Designing a minibinder for endoribonuclease YbeY

The target is endoribonuclease YbeY from Planctomycetia: MSTSASQEPGPSDRTRQAAIVVEISNTQGFLDVNADSLARLVEGILRDEGIEHAAISVALVDNATIRRINQKHLAHDWPTDVISFTLSAAGEPELAGELVVSTEMAAAKANEMSAEPTAELSLYVVHGLLHLCGYDDWTESDIHEMRARESTHLKRHGLISSFPLVELSRPGREGQEQATWSG

The starting binder is: MSSSYPRYLHLDLDDDDDGPIRAEVRRYDEDGEPVYEYYELDDDGNLTRLDDDDTTLNVKIHSRR

Predicted structure:
Amino acid sequence: MSTSASQEPGPSDRTRQAAIVVEISNTQGFLDVNADSLARLVEGILRDEGIEHAAISVALVDNATIRRINQKHLAHDWPTDVISFTLSAAGEPELAGELVVSTEMAAAKANEMSAEPTAELSLYVVHGLLHLCGYDDWTESDIHEMRARESTHLKRHGLISSFPLVELSRPGREGQEQATWSG
Amino acid sequence: MSSSYPRYLHLDLDDDDDGPIRAEVRRYDEDGEPVYEYYELDDDGNLTRLDDDDTTLNVKIHSRR
């Protein structure tokens, strides 16, 4: 029960000239995510995709939260990396939607690869955002286009600055726990 | 154009009961004041407004594997 969001500048104060607004909520403790870099990535991608007006919400959550959404809506009893909820229809003047992104999944996947979580987190955000823009990944052709756009955007706009807050062992395999160095 | 744009979608992600996912849609009126609308999300991606039984929005949902 927080009123801290009410102290931010409202859309009418700063956004008369700005056409793309990104709001970020953070209920997870796995990554320290730089909000400005996340917002800049989202804005840059939307502009490159030809979106002039957008209201995007990004919810940074853990695996338990995103798994619950998968269970309730998609009958999948496992976590995923990103779920996109597109409110706007194609061709509408304003793009609106929410991305639910698991930072726990990004951290765990990066740890498996002995890599920084920045690339994984950025990929989840780009992927979900492209769905909001109307891309699909149903057919082989759609998948190729989606992957090409993902790569282009990641190369052009850079990565979301983020850092692990917790040390993780590899999830889901007992033998892999000994493969991680523990400090 | 003084329509209801932009519109912000926020899912209620703190809900730990078995009920449907709830959502808030926030828009702004001509005076810049926020207007809040509350919905339930069904299995087909429809948002049905809690205070108006005929008002629905559609949400297209994608979940990466």
């Amino acid at each position: 029960m927080s009123t801290s969001a009410s102290q931010e500048p409202g859309p009418s104060d700063r956004t008369r000239q700005a056409a793309i607004v990104v709001e970020i909520s953070n209920t997870q403790g796995f990554l320290d995510v730089n909000a400005d870099s996340l917002a800049r990535l989202v804005e840059g991608i939307l502009r490159d995709e030809g979106i002039e007006h957008a209201a995007i919400s990004v919810a940074l959550v853990d695996n338990a939260t995103i798994r619950r959404i998968n269970q309730k809506h998609l009958a999948h009893d496992w976590p995923t990396d990103v779920i996109s909820f597109t409110l706007s229809a194609a061709g509408e003047p304003e793009l609106a939607g929410e991305l639910v992104v698991s930072t726990e999944m990004a951290a765990a996947k990066a740890n498996e690869m002995s890599a920084e979580p920045t690339a994984e987190l950025s990929l989840y955000v780009v992927h979900g955002l492209l769905h909001l823009c109307g891309y699909d990944d149903w057919t082989e052709s759609d998948i190729h286009e989606m992957r090409a756009r993902e790569s282009t955007h990641l190369k052009r706009h850079g990565l979301i600055s983020s850092f692990p807050l917790v040390e993780l062992s590899r999830p889901g395999r007992e033998g892999q726990e000994q493969a991680t160095w523990s400090g | 154009m003084s329509s209801s744009y932009p519109r912000y979608l926020h899912l209620d992600l703190d809900d730990d009961d078995d009920g449907p996912i709830r959502a808030e849609v926030r828009r702004y009126d001509e005076d810049g004041e926020p207007v809040y609308e509350y919905y339930e999300l069904d299995d087909d991606g429809n948002l049905t407004r809690l205070d108006d039984d005929d008002t629905t929005l559609n949400v297209k949902i994608h979940s990466r594997r």

All structures and binding changes here are computed predictions, not measurements.

Q: What does H10F+G19E+H62Y do to the starting binder, our first baseline? Binder H10 hydrogen-bonds to target E23 and S57, the G19 backbone to target K72, and H62 to target D136.

A: The modelled interaction gets much weaker. E19 keeps the backbone bond, but F10 and Y62 lose the histidines' side-chain hydrogen bonds, probably leaving polar target groups poorly partnered.

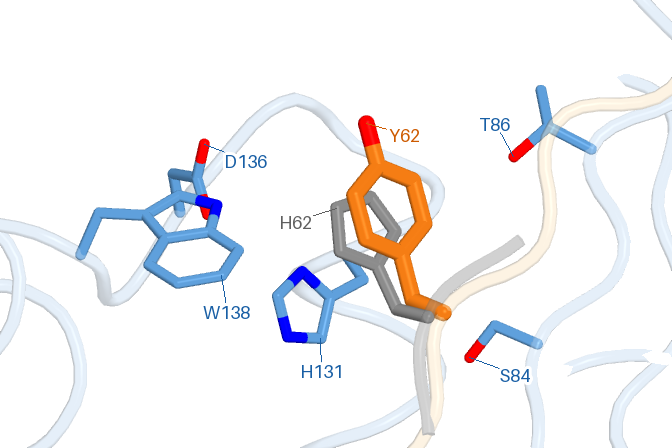
H62Y near target S84, H131 and D136, with the old side chain gray, the new one orange and target residues blue. In every panel, a dashed line is a polar contact in that particular model; only those that persist from model to model count as bonds in the text.

Q: How does G19E+D43A+K60R+H62Q fare? Binder D43 only grazes target K72 and H73, while the K60 and H62 backbones pair with target T86 and S84.

A: Predicted binding is improved, and this variant becomes the baseline. R60 adds side-chain contact with T86, and Q62 hydrogen-bonds to both H131 and D136. Glutamine's flexible amide may suit this polar spot, though no mutation is tested alone.

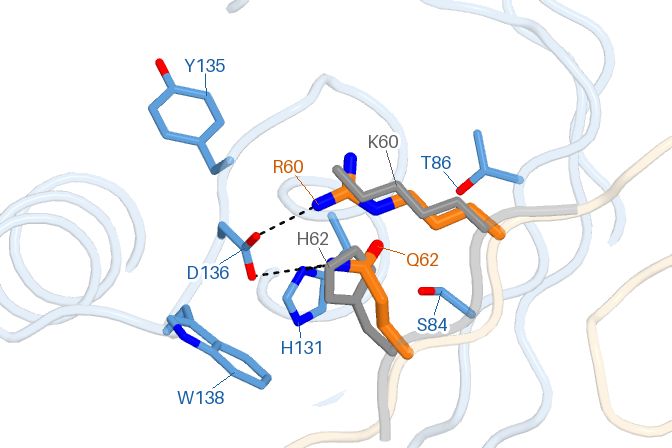
H62Q and K60R near target S84, T86, H131 and D136.

Q: What about D15E+L41Y+N58L? Binder L41 rests against target H73 and F85, while D15 brushes target R68 and N58 brushes T86 and L87.

A: The predicted effect is strongly negative. No reliable binding arrangement emerges, so crowding by the larger Y41 is only a guess.

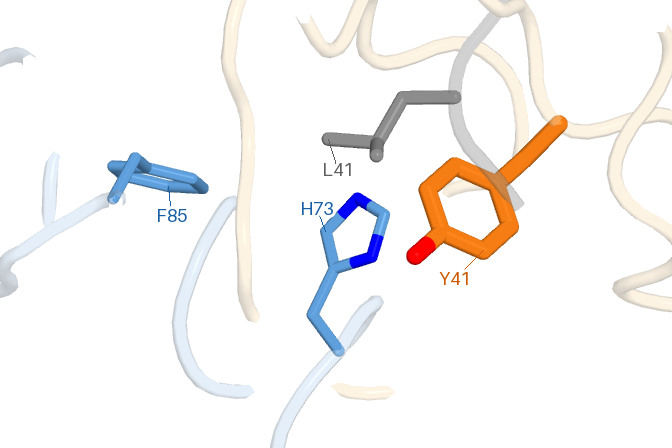
L41Y overlaid near target H73 and F85.

Q: What follows from R7L+D15E+V59Y+R60K? Binder R7 touches target L87 and forms a salt bridge with E92, D15 grazes R68, V59 meets target F85, T86 and L87, and R60 meets T86.

A: This variant is predicted to bind far more weakly. L7 cannot form the salt bridge, Y59 retains only F85, and K60 keeps just the backbone pairing. Thinner contact along T86 and L87 may contribute.

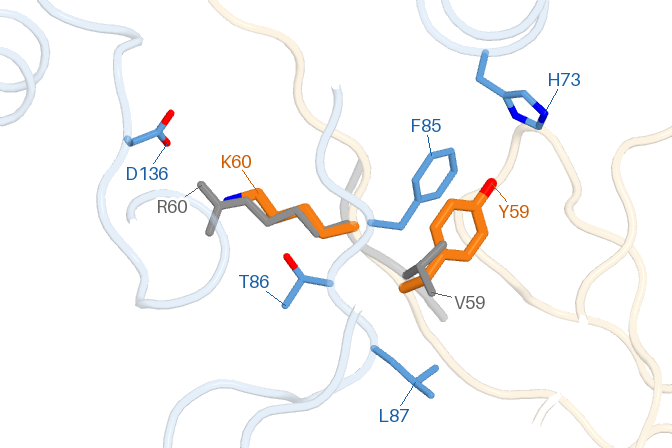
R60K and V59Y near target F85, T86 and L87.

Q: How does Y8G+R60E+I61V+R65K compare? Binder Y8 covers target V21, E23 and A55, R60 pairs with T86, I61 contacts H73, L74 and F85, and R65 skims D137.

A: Predicted binding is sharply reduced. The binder sits differently, and none of the new residues holds a steady contact. Trimming side chains at two separate patches plausibly removes needed support.

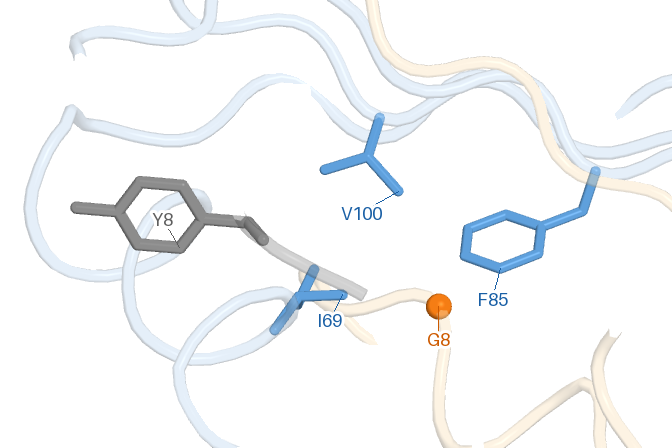
Y8G in an overlay with target I69, F85 and V100.

Q: What happens with H10K+N58I+I61F? In this baseline, binder H10 and N58 touch the target only lightly, while I61 lies against target H73, L74 and F85.

A: The modelled interaction weakens greatly. F61 keeps the same partners and I58 gains a backbone bond to target S88, but binder L9, L41 and V59 each lose contact. The bulkier ring may displace its neighbours.

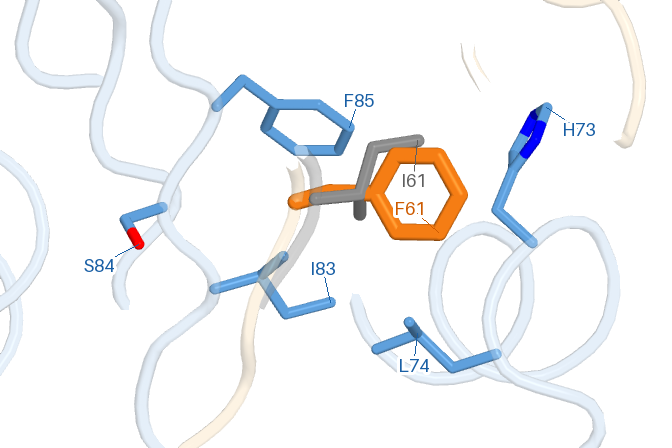
I61F near target H73, L74 and F85.

Q: And E19V+I21V+L57E? The binder's E19 backbone bonds to target K72, I21 contacts I69, K72 and H73, and L57 touches target L87.

A: The predicted effect is large and negative. The binder shifts, bringing V21 to target T86 and leaving E57 without a steady partner. A charge may be a poor replacement beside hydrophobic L87.

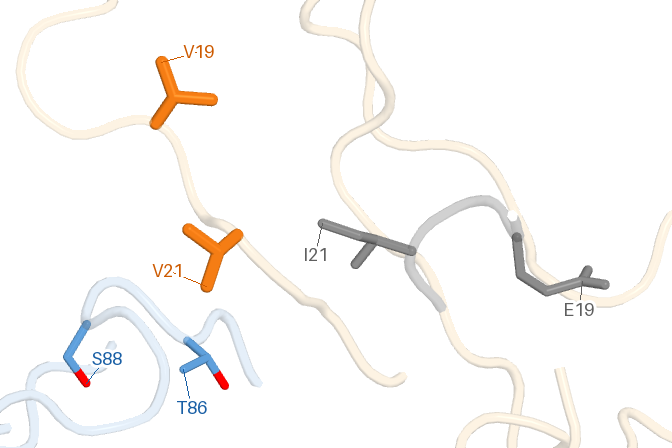
I21V and E19V in an overlay with target T86 and S88.

Q: What does Y5W+L9H+R60Y+Q62L do? Binder Y5 grazes target E94, L9 contacts L87, G97 and E98, and R60 and Q62 pair with the target's S84–T86 strand.

A: Predicted binding falls steeply. In a changed arrangement, W5 reaches target I69 while the other new residues lose steady contact. Leucine cannot reproduce the side-chain hydrogen bonds of Q62, one possible cause.

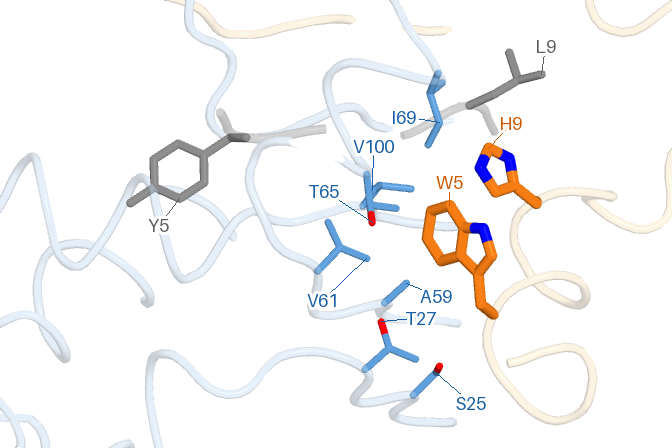
Y5W and L9H in an overlay with target T65, I69 and V100.

Q: How does P6R+D15A+S63G fare? Binder P6 touches target A55, D15 brushes R68, and S63 lies loosely near L74 and I83.

A: It is predicted to bind more tightly and becomes the baseline. R6 keeps A55, hydrogen-bonds to the backbone of target A18 and A19, and forms a salt bridge with E94. That reach likely helps, since A15 and G63 make only faint contacts, but its share is not isolated.

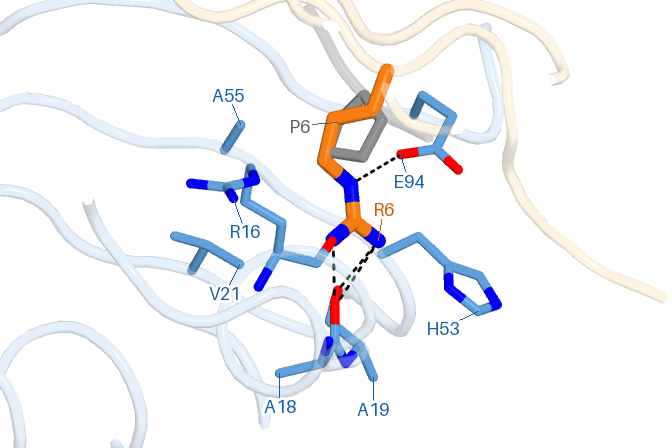
P6R near target A18, A19, A55 and E94.

Q: What about L41A+D42I+Q62W? Binder L41 contacts target H73 and F85, the D42 backbone bonds to H73, and Q62 bonds to S84, H131 and D136.

A: The modelled interaction gets weaker. A41 and I42 lose steady contact, and W62 leans on H131 and D136 without hydrogen-bonding to them. Added bulk apparently cannot offset these losses.

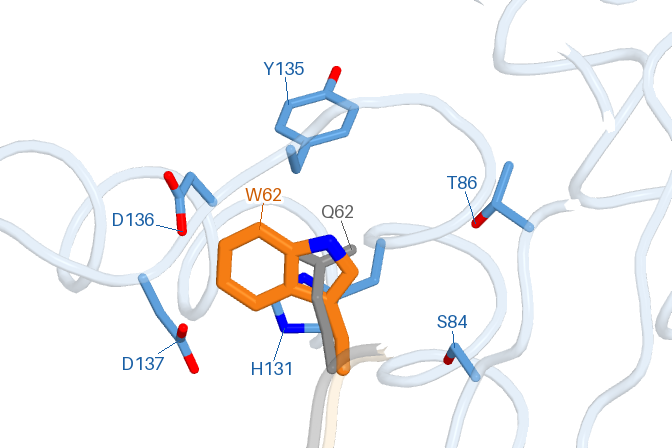
Q62W near target S84, H131 and D136.

Q: What comes of R6V+L13R+R26V? Binder R6 and R26 form salt bridges with target E94 and E23, and L13 nestles against T65, I69 and V100.

A: Predicted binding is greatly reduced, with no dependable placement of the binder. Removing salt bridges and putting a charge into a largely hydrophobic patch could each be responsible.

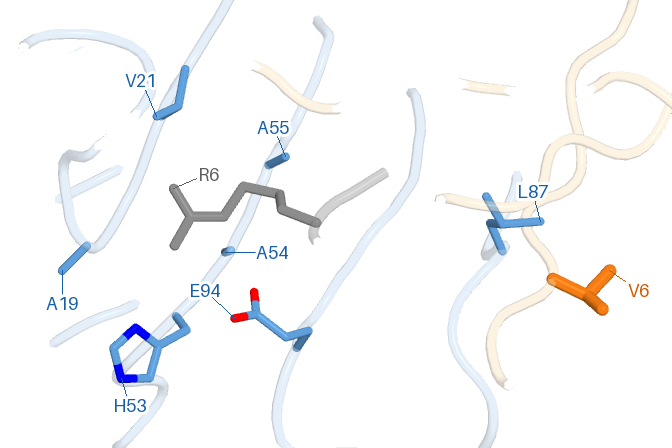
R6V overlaid near target A19, A55 and E94.

Q: And H10Y+D14W+A15Y+L41R? Binder H10 again bonds to target E23 and S57 in this baseline, D14 and A15 skim R68, and L41 meets H73 and F85.

A: The predicted effect is strongly negative. The complex is too uncertain for contacts to explain it, although arginine seems a poor match for F85.

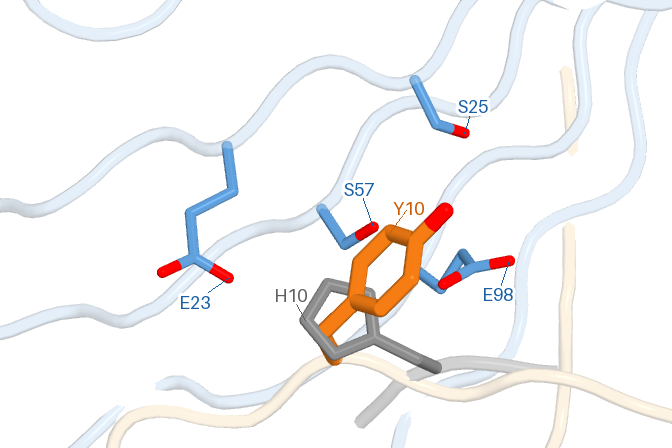
H10Y overlaid near target E23, S57 and E98.

Q: What does R6Q+I21V+G63V change? Binder R6 engages target A18, A19, A55 and E94, I21 contacts I69, K72 and H73, and G63 lies near L74 and I83.

A: Predicted binding is essentially unchanged, and the baseline stays. Q6 trades the salt bridge for hydrogen bonds to target E94 and L95. V21 retains only H73, while V63 fits against L74 and I83, so gains and losses may cancel.

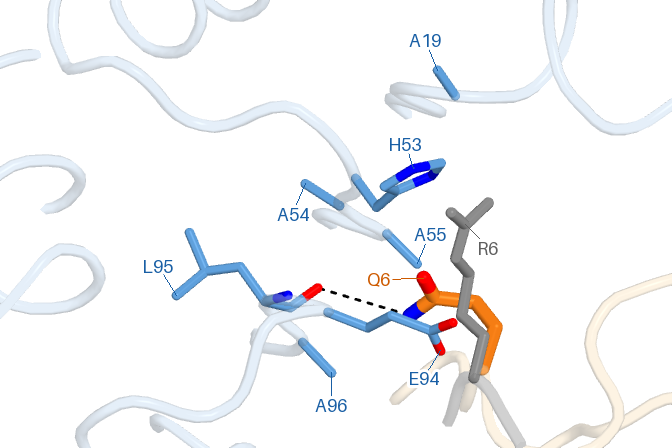
R6Q near target A54, A55, E94 and L95.

Q: How does Y8F+A15P+I21Q+R60P compare? Binder Y8 covers target V21, E23 and A55, A15 grazes R68, I21 contacts the helix around K72, and R60 pairs with T86.

A: The variant is predicted to bind much more weakly. The binder repositions, with F8 at target S57 and Q21 at T86. Proline has no backbone NH, so P60 may disrupt strand pairing.

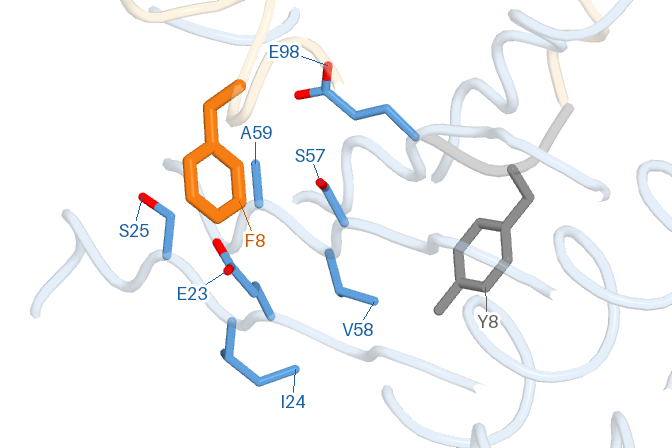
Y8F in an overlay with target E23, S57 and E98.

Q: What about Y8E+D17F+Y28N+V59R? Binder Y8 covers target V21, E23 and A55, D17 brushes R68 and K72, Y28 has no steady partner, and V59 touches T86 and L87.

A: The modelled interaction gets far weaker. The binder moves, and E8 forms a salt bridge with target R68. Repulsion from target E23 may disfavor its original site.

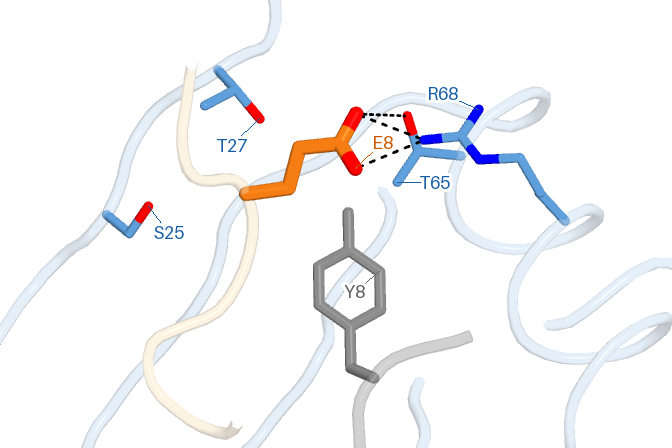
Y8E in an overlay with target S25, T65 and R68.

Q: What follows from Y8L+L11V+L57K+R65P? Binder Y8 spans target V21, E23 and A55, L11 meets F85 and E98, L57 touches L87, and R65 has no steady partner.

A: Predicted binding is reduced. L8 loses V21, V11 loses side-chain contact with E98, and K57 only grazes L87. Less complete packing is a likely cause.

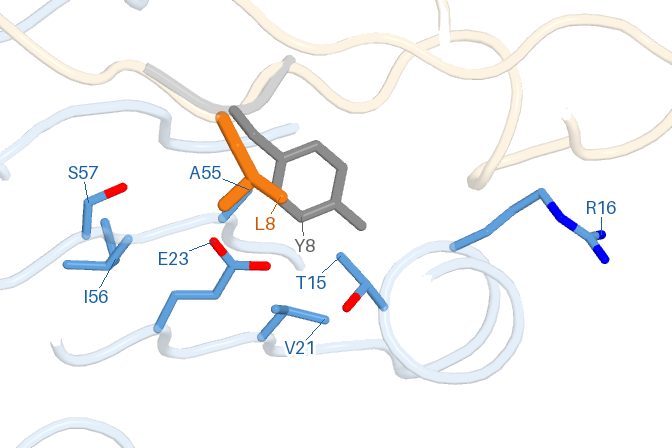
Y8L near target V21, E23 and A55.

Q: How does S2M+R7Y+E33R+R64E fare? Binder S2 and E33 have no steady contacts, R7 touches target L87, and R64 contacts V82 and H127 and forms a salt bridge with D81.

A: The predicted effect is negative. M2 and R33 stay unengaged and Y7 keeps L87, but E64 places a negative charge near D81, making that reversal the likeliest cause.

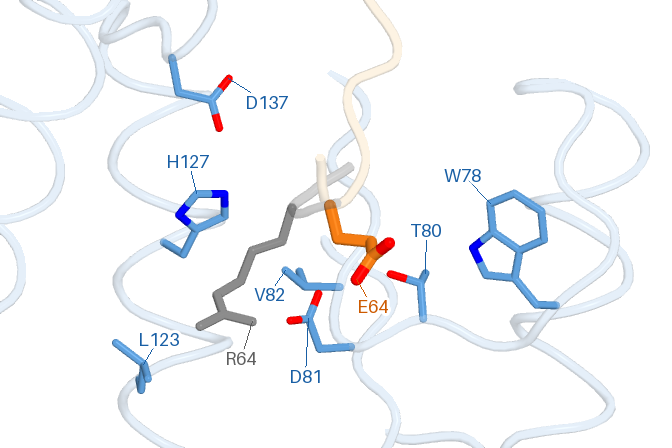
R64E near target T80, D81, V82 and H127.

Q: What does I21V+D42E+V59H+R65F do? Binder I21 contacts target I69, K72 and H73, D42 bonds to H73, V59 touches T86 and L87, and R65 is unengaged.

A: The modelled interaction weakens substantially. F65 finds target H76 and I83, but the other new residues make only glancing contact, and binder R60 loses its pairing with T86. These losses probably outweigh the gain.

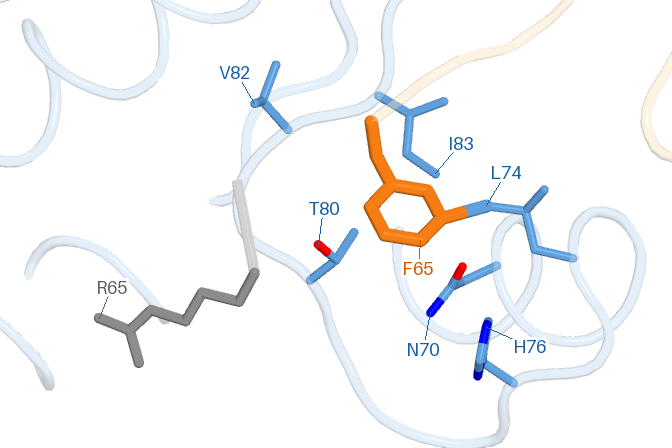
R65F in an overlay with target L74, H76 and I83.

The best design combines G19E+D43A+K60R+H62Q with P6R+D15A+S63G and is predicted to bind more tightly than the start: MSSSYRRYLHLDLDADDDEPIRAEVRRYDEDGEPVYEYYELDADGNLTRLDDDDTTLNVRIQGRR

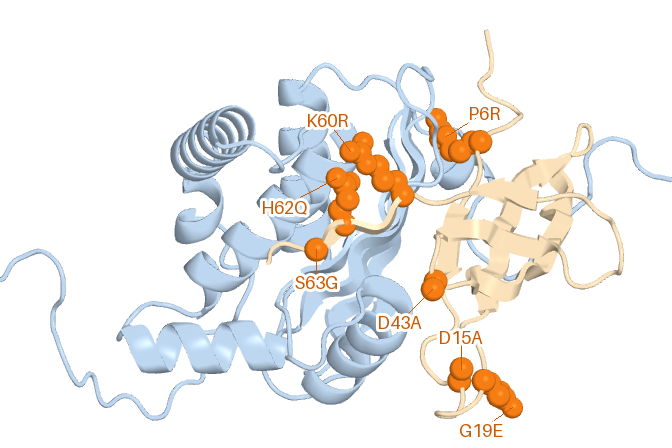
The final complex, with the target pale blue, the binder pale orange and side chains that differ from the start as orange spheres.

Because mutations came in groups, the lessons for single positions are inferences. The predictions favor a binder strand that pairs with target S84 and T86 through positions 62 and 60, with glutamine at 62 hydrogen-bonding to H131 and D136. They favor aliphatic binder residues (L9, L11, L13, I21, L41, L57, V59 and I61) over target I69, H73, F85, L87 and V100, and a tyrosine at 8 across V21, E23 and A55.

The target's acidic residues appear to want positive or hydrogen-bonding partners: binder H10 and R26 for E23, R64 for D81, and arginine or perhaps glutamine at 6 for E94. The predictions argue against charges on the hydrophobic patches, an acid facing D81, proline in the pairing strand, and larger rings at binder positions 10, 41, 59, 61 and 62.